# Substitutions in an antibody Fv designed against a lipoic acid-binding regulatory protein

The target was a lipoic acid-binding regulatory protein from Syntrophus, or possibly one domain of it.

Target sequence: MNDRMFVHPLYAKPNVEYPCRWIYKVIGIDREQILLAIEEVMQQRPCEIRYSRSSAKGKYHSFSLEMTLHSDDQRLSIYEALMRHPAVRIVL

Starting Fv, numbered sequentially along each chain: VH: QVQLVQSGAEVKKPGSSVKVSCKASGGDLAFNYVSWVRQAPGQGLEWMGRIYLLRGTTNYAQKFQGRVTITADKSTSTAYMELSSLRSEDTAVYYCARDWRSEVSSGSYIHMDVWGQGTAVTVSS VL: DIQMTQSPSSLSASVGDRVTITCRASQSISKDLSWYQQKPGKAPKLLIYAADELESGVPSRFSGSGSGTDFTLTITSLQPEDFATYYCQQSKSLPYTFGQGTKVEIK

Folding the sequences together gives this model.
């Protein structure tokens, strides 16, 4: 039986072989401001994004941000840049 | 997995306008340019212009400047191309395509990796 | 505008043949060159980008080469599904431009 446990990305110790595909969940209140935040952090790096609702009332908006990562440093740097952005409430 | 689905075929009179839609499914194109390319019967491919969906920034081929308007609705991940003052030589299949930026060791390169199915537009009296 | 000239305009070949199509740019485009395959009634399909990078899911019998002004698409063992029209396209500068196409037909 395979159980999944939530592991906070900053504290994860994965055996990740790079390059690899990675998905961040980027959550905030203003859909447009989340997109502008992602654009600023990604600086034209190729990525796939997909909108998803994070609450039934539509108060929170979520985007899946999928990209190829080349190192742990890049993974954590992007995570931290997203987390610091005023428009972003949660990064998973 | 991103797919582009275009609106259906149109028959138009000279002097009128046509507006073709291009909707993404399986992904969001907010950070992509969407290009429009047409192909007249028996002819090659001709790039018309593009739009960056998030910011609405456009570029048009000079040949179509003043007649083509490319717009987008980023909330629905949909691009639109409107061609006005139609003439018989505008009879063509109109395609939308996603511009993708690939990073390789020699640099960063743009290409059209996903295409819509095409929209036939016939302009006849 | 950068003009792209393909050669030949058409060719006839048999299954198993090696096919070579050339594309010449009117000025240097570095490696900003893509190749597309188009079958009748269908949208173009990307084969090669950055002059020599194979798109995911494209068979390895396709390859590209070149830089600057002269580029080549090669199919090393032509298959029945490869009978189509092939276009090169430059993305160095706007407007993006295509070659006139090369039709590959059954001999």
């Amino acid at each position: 039986m395979n159980d999944r446990m939530f592991v906070h990305p900053l504290y994860a110790k994965p055996n990740v072989e790079y390059p690899c595909r990675w998905i961040y969940k980027v959550i905030g209140i203003d859909r447009e401001q989340i997109l502008l935040a992602i654009e600023e952090v990604m600086q034209q790096r190729p990525c796939e994004i997909r909108y998803s609702r994070s609450s039934a009332k539509g108060k929170y908006h979520s985007f899946s941000l999928e990209m190829t990562l080349h190192s742990d440093d890049q993974r954590l740097s992007i995570y931290e840049a997203l987390m610091r952005h005023p428009a972003v409430r949660i990064v998973l | 997995q991103v797919q582009l689905v275009q609106s259906g075929a149109e028959v138009k009179k000279p002097g009128s306008s046509v507006k073709v839609s291009c909707k993404a499914s399986g992904g969001d194109l907010a950070f992509n340019y969407v290009s429009w390319v047409r192909q007249a019967p028996g002819q090659g491919l001709e790039w018309m212009g593009r739009i960056y969906l998030l910011r609405g920034t456009t570029n048009y081929a000079q040949k179509f400047q003043g007649r083509v308007t490319i717009t987008a609705d980023k909330s629905t991940s949909t691009a639109y191309m409107e061609l006005s003052s139609l003439r018989s030589e505008d009879t063509a299949v109109y395609y939308c395509a996603r511009d993708w930026r690939s990073e390789v060791s020699s640099g960063s390169y743009i290409h059209m990796d996903v295409w819509g199915q095409g929209t036939a537009v016939t302009v006849s009296s | 505008d950068i003009q792209m000239t393909q050669s030949p305009s058409s060719l006839s070949a048999s299954v198993g043949d090696r096919v070579t199509i050339t594309c010449r740019a009117s000025q240097s485009i570095s490696k900003d060159l893509s190749w597309y395959q188009q079958k009748p009634g269908k949208a173009p399909k990307l084969l090669i980008y950055a002059a020599d990078e194979l798109e995911s899911g494209v068979p390895s019998r396709f390859s590209g080469s070149g830089s600057g002004t002269d580029f080549t698409l090669t199919i090393t063992s032509l298959q029945p599904e490869d009978f189509a029209t092939y276009y090169c396209q430059q993305s160095k500068s706007l407007p993006y431009t295509f070659g006139q196409g090369t039709k590959v037909e059954i001999k």

However plausible they may seem, all structures and binding effects described here were computed, not measured.

## 1. Heavy-chain position 111

Asparagine in place of heavy-chain His111, in CDR-H3, was predicted to be strongly deleterious. The variant could not be placed on the target with confidence. The histidine had made no lasting contact with the target, so no lost interaction explained the result. The starting design remained the parent, the best design so far and the basis for the next variant.

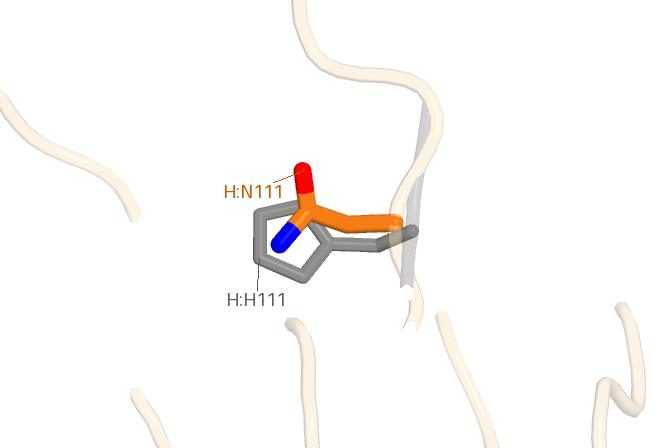
Asparagine (orange) in place of heavy-chain His111 (gray), overlaid on the parent's pose, with no target residue (blue in the close-ups) near enough to draw. Each close-up shows one of several predicted models, with close polar atoms joined by dashes; the discussion ignores those that don't recur across predictions.

## 2. Heavy-chain positions 31, 56 and 111

With leucine in place of heavy-chain Phe31, glutamate in place of Gly56 and asparagine in place of His111, the modelled interface improved. All three substitutions were carried forward.

In CDR-H1, Phe31 had rested against Leu35, Ile38 and Glu39 of the target's helix and against its Cys47 and Ile49. The smaller leucine kept only Ile38, Glu39 and Ile49, while heavy-chain positions 56 and 111 stayed out of contact. Heavy-chain Trp100 also lost touch with target Glu48, and heavy-chain Glu103 with target Pro46. The gain thus came despite fewer contacts and could not be assigned to one substitution. Asn111 was evidently tolerated in this combination.

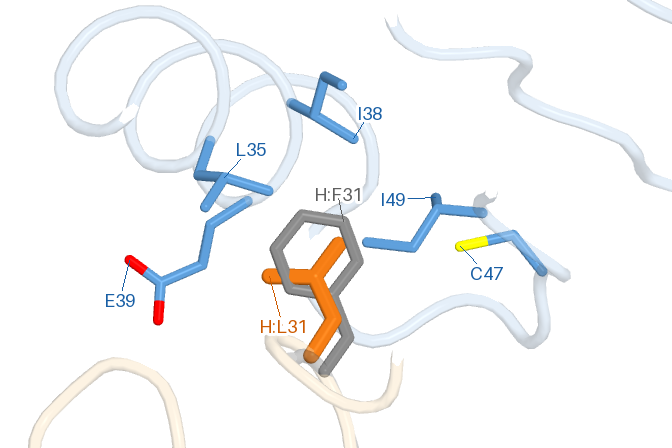
Leucine in place of heavy-chain Phe31, beside target Leu35, Ile38, Glu39, Cys47 and Ile49.

## 3. Heavy-chain positions 28 and 56, light-chain position 96

This variant had tyrosine in place of heavy-chain Asp28, aspartate in place of heavy-chain Glu56 and tryptophan in place of light-chain Tyr96. The combination was predicted to be neutral and was not kept.

Asp28, in CDR-H1, had formed a salt bridge with target Arg31, and had both packed against target Ile49 and shared a backbone hydrogen bond with it. Tyrosine kept the Ile49 interactions and exchanged the bridge for packing against target Leu35, Tyr51 and Phe63. The other two substituted positions made no steady contact, although CDR-H3 gained contacts with target Gln44, Pro46 and Glu48. The added interactions may have roughly offset the lost charge pair.

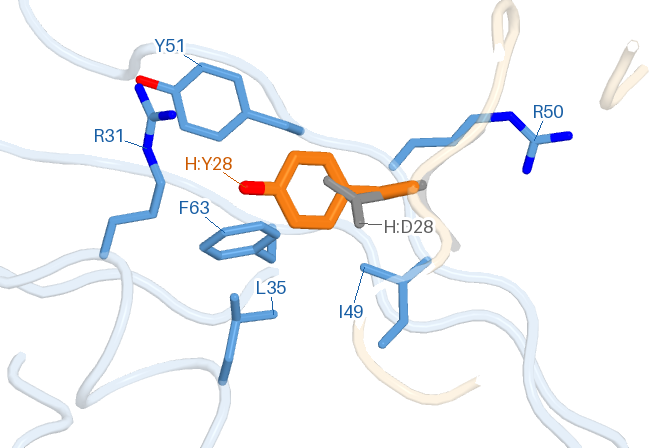
Tyrosine in place of heavy-chain Asp28, among target Arg31, Leu35, Ile49, Tyr51 and Phe63.

## 4. Heavy-chain positions 27 and 98

Histidine in place of heavy-chain Gly27, with tyrosine in place of Arg98, made the modelled interface deteriorate sharply. No reliable pose emerged, and the parent was retained. Gly27 had only grazed target Ile49, whereas Arg98, at the base of CDR-H3, had formed a salt bridge with target Glu48. Losing that positive charge was a plausible cause, but so was adding bulk in place of a flexible glycine.

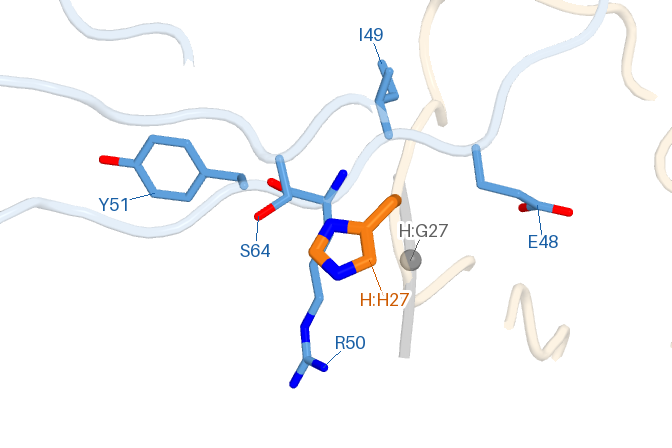
Histidine in place of heavy-chain Gly27, overlaid on the parent's pose near target Glu48, Ile49, Arg50 and Tyr51.

## 5. Heavy-chain positions 31, 54 and 109

Valine in place of heavy-chain Leu31, phenylalanine in place of Leu54 and phenylalanine in place of Tyr109 were together predicted to be highly deleterious. The variant had no dependable binding arrangement and was discarded.

All three original residues had touched the target: Leu31 at Ile38, Glu39 and Ile49; Leu54, in CDR-H2, at Leu35, Leu36 and Glu39; and Tyr109, in CDR-H3, at Pro46. The replacements were all hydrophobic, which suggested that shape mattered too, although their effects could not be separated.

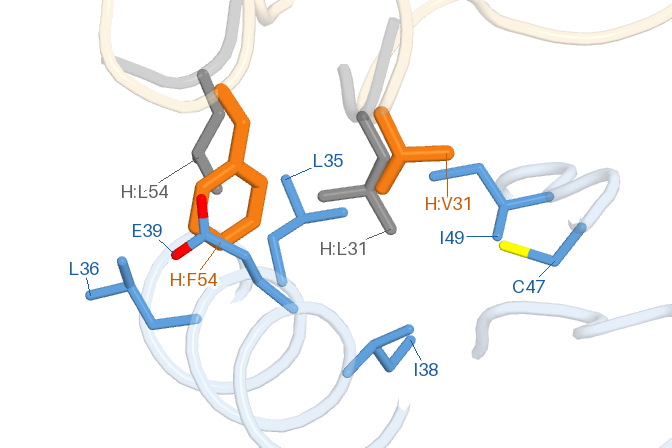
Valine in place of heavy-chain Leu31 and phenylalanine in place of Leu54, overlaid on the parent's pose by target Leu35, Leu36, Ile38, Glu39 and Ile49.

## 6. Heavy-chain position 110

Threonine in place of heavy-chain Ile110 was predicted to be beneficial, and this variant became the parent. Neither side chain made steady contact with the target. Elsewhere in CDR-H3, however, Trp100 regained its packing against target Glu48, and Glu103 against target Pro46. The smaller, more polar threonine may have acted indirectly, by changing how the loop settled.

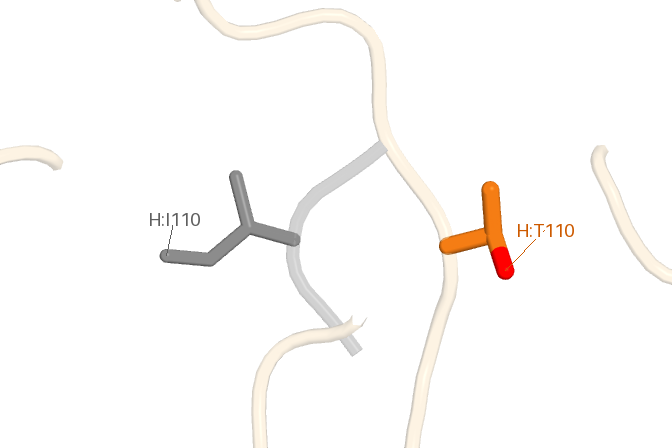
Threonine in place of heavy-chain Ile110, with the earlier binder overlaid on the new pose and no target residue within drawing distance.

## 7. Heavy-chain position 28

The modelled interface deteriorated with asparagine in place of heavy-chain Asp28, so aspartate stayed. Asparagine, similar in size but uncharged, preserved the backbone hydrogen bond and packing with target Ile49 and lost the salt bridge to target Arg31. The comparison suggested that the charge pair was useful. Unlike the tyrosine of variant 3, asparagine offered no extra packing in return.

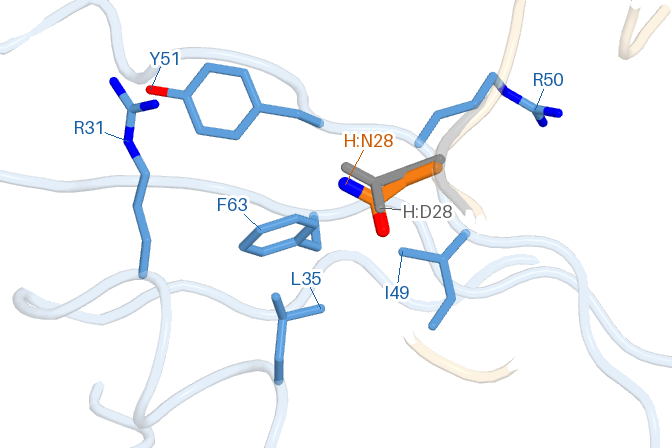
Asparagine in place of heavy-chain Asp28, with target Arg31, Ile49 and their neighbours.

## 8. Heavy-chain positions 28, 100 and 103

A variant with isoleucine in place of heavy-chain Asp28, tyrosine in place of Trp100 and lysine in place of Glu103 was predicted to be severely deleterious. Its position on the target was uncertain, and it was dropped.

Isoleucine could not replace the salt bridge to target Arg31. Tyrosine offered a smaller ring than Trp100, which had covered target Pro46, Cys47 and Glu48, and lysine reversed a charge beside target Pro46. Any of these changes could have contributed.

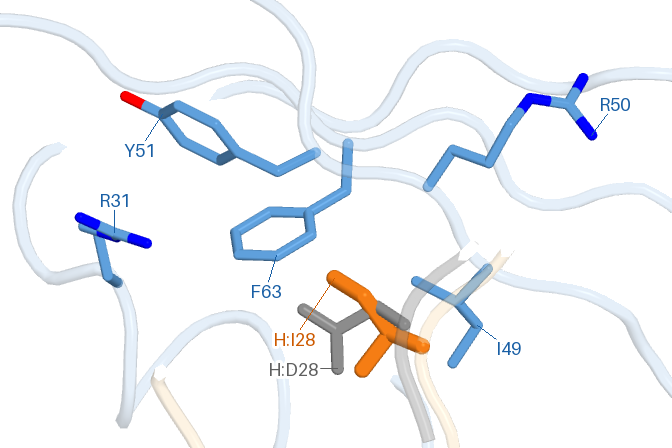
Isoleucine in place of heavy-chain Asp28, near target Arg31, Ile49, Tyr51 and Phe63.

## 9. Heavy-chain position 26

Serine in place of heavy-chain Gly26 left the modelled interface essentially unchanged, and the parent stood. This CDR-H1 glycine had only brushed target Arg50, and serine made no persistent contact. So marginal an interaction apparently counted for little.

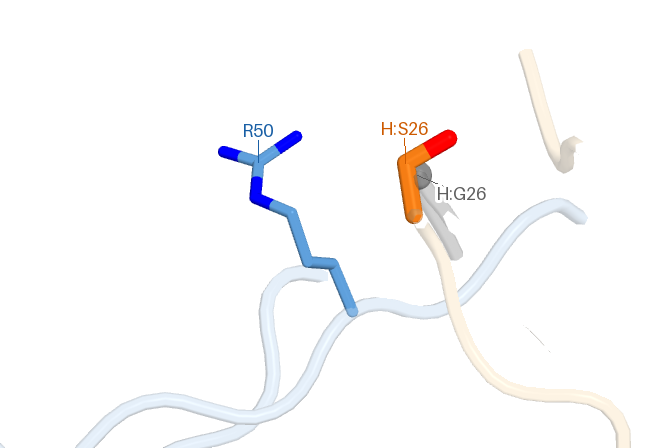
Serine in place of heavy-chain Gly26, near target Arg50.

## 10. Heavy-chain position 52

With leucine in place of heavy-chain Tyr52, the modelled interface deteriorated greatly. No trustworthy pose remained, and tyrosine was kept. This CDR-H2 residue had both packed against target Glu39 and hydrogen-bonded to it. Leucine has neither an aromatic ring nor a hydroxyl to offer a carboxylate, so the loss of either or both probably accounted for the result.

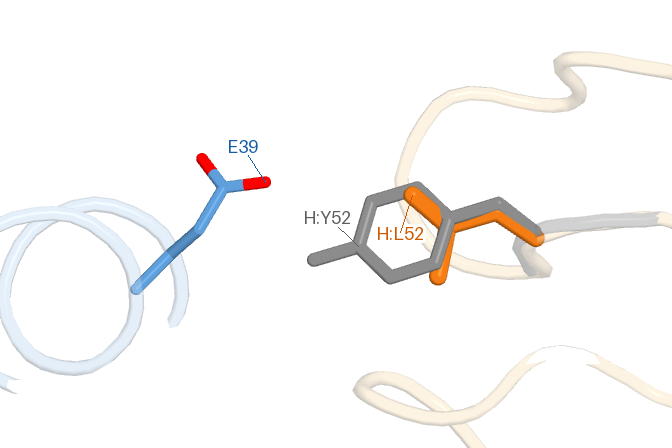
Leucine in place of heavy-chain Tyr52, overlaid on the parent's pose beside target Glu39.

## 11. Heavy-chain positions 27 and 98

Arginine in place of heavy-chain Gly27, paired with serine in place of Arg98, was predicted to be strongly deleterious and was not adopted. The binder shifted on the target. Ser98 made no steady contact, so the salt bridge to target Glu48 disappeared, while Arg27 only skimmed target Glu48, Ile49 and Arg50. An arginine at another nearby position therefore did not recreate the bridge. As in variant 4, the blame could not be divided between the two substitutions.

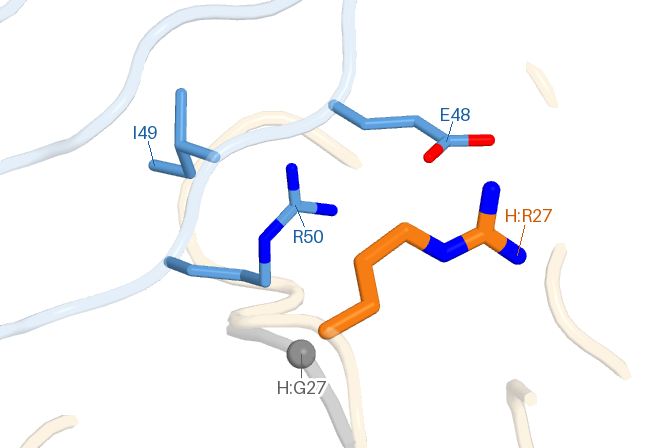
Arginine in place of heavy-chain Gly27, alongside target Glu48, Ile49 and Arg50.

## 12. Heavy-chain position 31

Phenylalanine in place of heavy-chain Leu31, a return to the starting residue, was predicted to be highly deleterious. The complex could no longer be modelled confidently, and leucine was retained, with its packing against target Ile38, Glu39 and Ile49.

This variant isolated the value of Leu31 in the current parent. Simple crowding was an incomplete explanation, since phenylalanine had fitted in the starting design. Both this variant and variant 1 combined heavy-chain Phe31 with Asn111, hinting that the preference at position 31 depended on the rest of the chain.

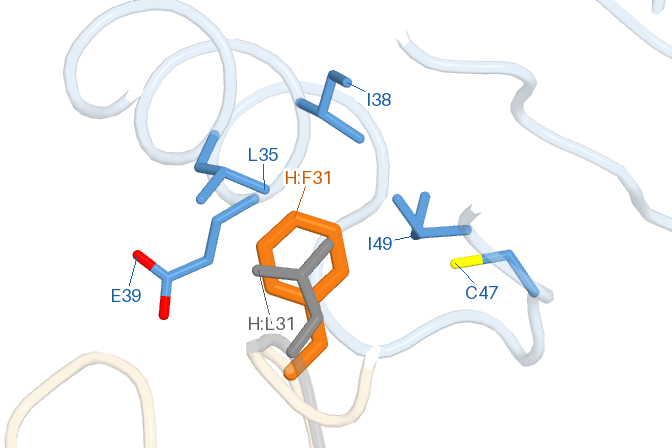
Phenylalanine in place of heavy-chain Leu31, with target Leu35, Ile38, Glu39, Cys47 and Ile49.

## 13. Heavy-chain positions 54, 100 and 101

Phenylalanine in place of heavy-chain Leu54, phenylalanine in place of Trp100 and tyrosine in place of Arg101 caused a large deterioration of the modelled interface. None was carried forward.

Phe54 kept leucine's contacts with target Leu35, Leu36 and Glu39 and added Glu32. Phe100 still lay against target Pro46 and Cys47 but no longer reached Glu48, and Tyr101 packed against target Gln44 as arginine had. These modest differences did not readily explain so large an effect, especially as variant 2 had also lost the Glu48 packing.

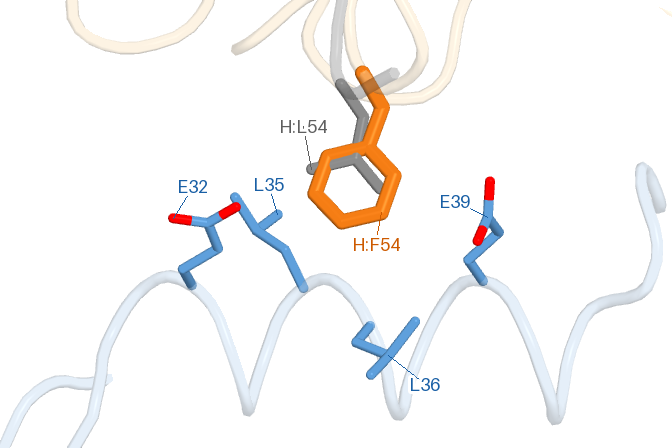
Phenylalanine in place of heavy-chain Leu54, against target Glu32, Leu35, Leu36 and Glu39.

## 14. Heavy-chain position 103

Tryptophan in place of heavy-chain Glu103 was predicted to be deleterious, leaving the parent unchanged. Glutamate had touched only Pro46 in the target's loop. Tryptophan spread across target Gln44, Arg45 and Pro46 and hydrogen-bonded to the Gln44 backbone. The richer contacts did not account for the outcome; perhaps the bulky ring or the lost charge disturbed CDR-H3.

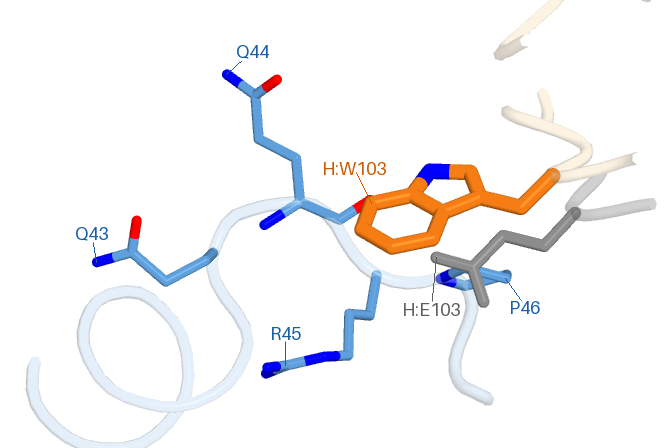
Tryptophan in place of heavy-chain Glu103, by target Gln44, Arg45 and Pro46.

## 15. Heavy-chain position 27

When tryptophan stood in place of heavy-chain Gly27, the modelled interface deteriorated, and the substitution was set aside. Despite its size, tryptophan made only the same glancing contact with target Ile49 and Arg50. Glycine may allow a backbone shape that suits neighbouring heavy-chain Asp28, an inference consistent with the histidine and arginine variants at this position.

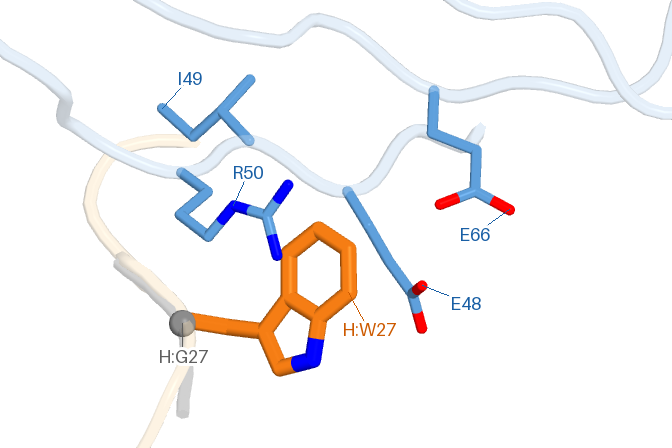
Tryptophan in place of heavy-chain Gly27, near target Glu48, Ile49, Arg50 and Glu66.

## 16. Heavy-chain positions 99 and 104

Isoleucine in place of heavy-chain Asp99, together with threonine in place of Val104, was predicted to be beneficial, and both were kept. Neither CDR-H3 position had a stable contact with the target before or after, so direct interactions did not explain the gain. The pair adjoined heavy-chain Arg98, Trp100 and Glu103, and one or both may have helped position those contacting residues.

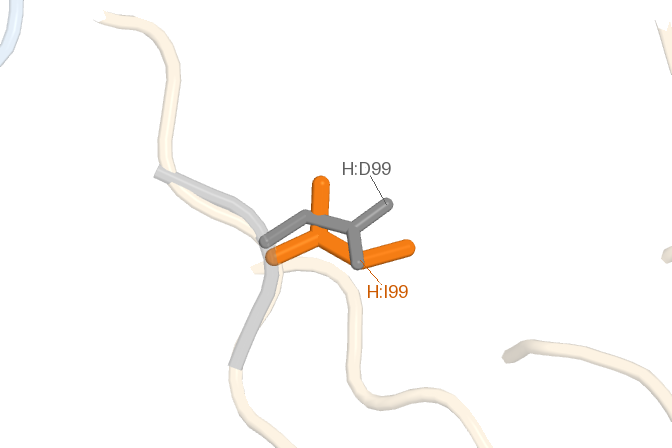
Isoleucine in place of heavy-chain Asp99, with no target residue close enough to show.

## The resulting design

Variant 16 was the best overall, with a confidently modelled interface predicted to be far better than the starting one. It carried heavy-chain Leu31, Glu56, Ile99, Thr104, Thr110 and Asn111, with the light chain unchanged.

Final Fv: VH: QVQLVQSGAEVKKPGSSVKVSCKASGGDLALNYVSWVRQAPGQGLEWMGRIYLLRETTNYAQKFQGRVTITADKSTSTAYMELSSLRSEDTAVYYCARIWRSETSSGSYTNMDVWGQGTAVTVSS VL: DIQMTQSPSSLSASVGDRVTITCRASQSISKDLSWYQQKPGKAPKLLIYAADELESGVPSRFSGSGSGTDFTLTITSLQPEDFATYYCQQSKSLPYTFGQGTKVEIK

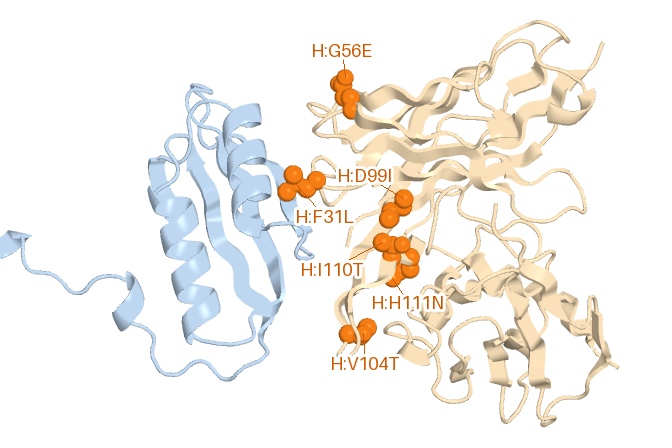
The final complex, with the target in pale blue, the binder in pale orange and side chains that differ from the start as orange spheres.

## What the predictions favored against this target

The heavy chain carried the modelled interface. On the target's helix, the predictions favored heavy-chain Tyr52 as a hydrogen-bonding aromatic partner for Glu39, and the negative charge of heavy-chain Asp28 opposite Arg31. Among hydrophobic residues, they favored heavy-chain Leu31 against target Ile38 and Ile49. Heavy-chain Leu54 covered target Leu35 and Leu36, though it was never varied alone.

Along the target's loop and strand, the best design kept heavy-chain Arg98 paired with Glu48, the broad ring of Trp100 over Pro46 to Glu48, Arg101 hydrogen-bonded to Gln44, and Glu103 beside Pro46. The first three were changed only in combinations, so their individual importance remained uncertain. Heavy-chain Ala30, Arg55, Lys74 and Ser75 contacted target Leu35, Glu39, Glu32 and Arg31, respectively, but went untested.

The predictions disfavored bulky residues at heavy-chain position 27, tryptophan at 103, phenylalanine at 31 in the later background, and removing a polar interaction without compensation. Extra contacts were no guarantee of improvement. Of the retained substitutions only Leu31 touched the target, so the predictions favored preserving the contacting side chains while adjusting the CDR-H3 residues around them.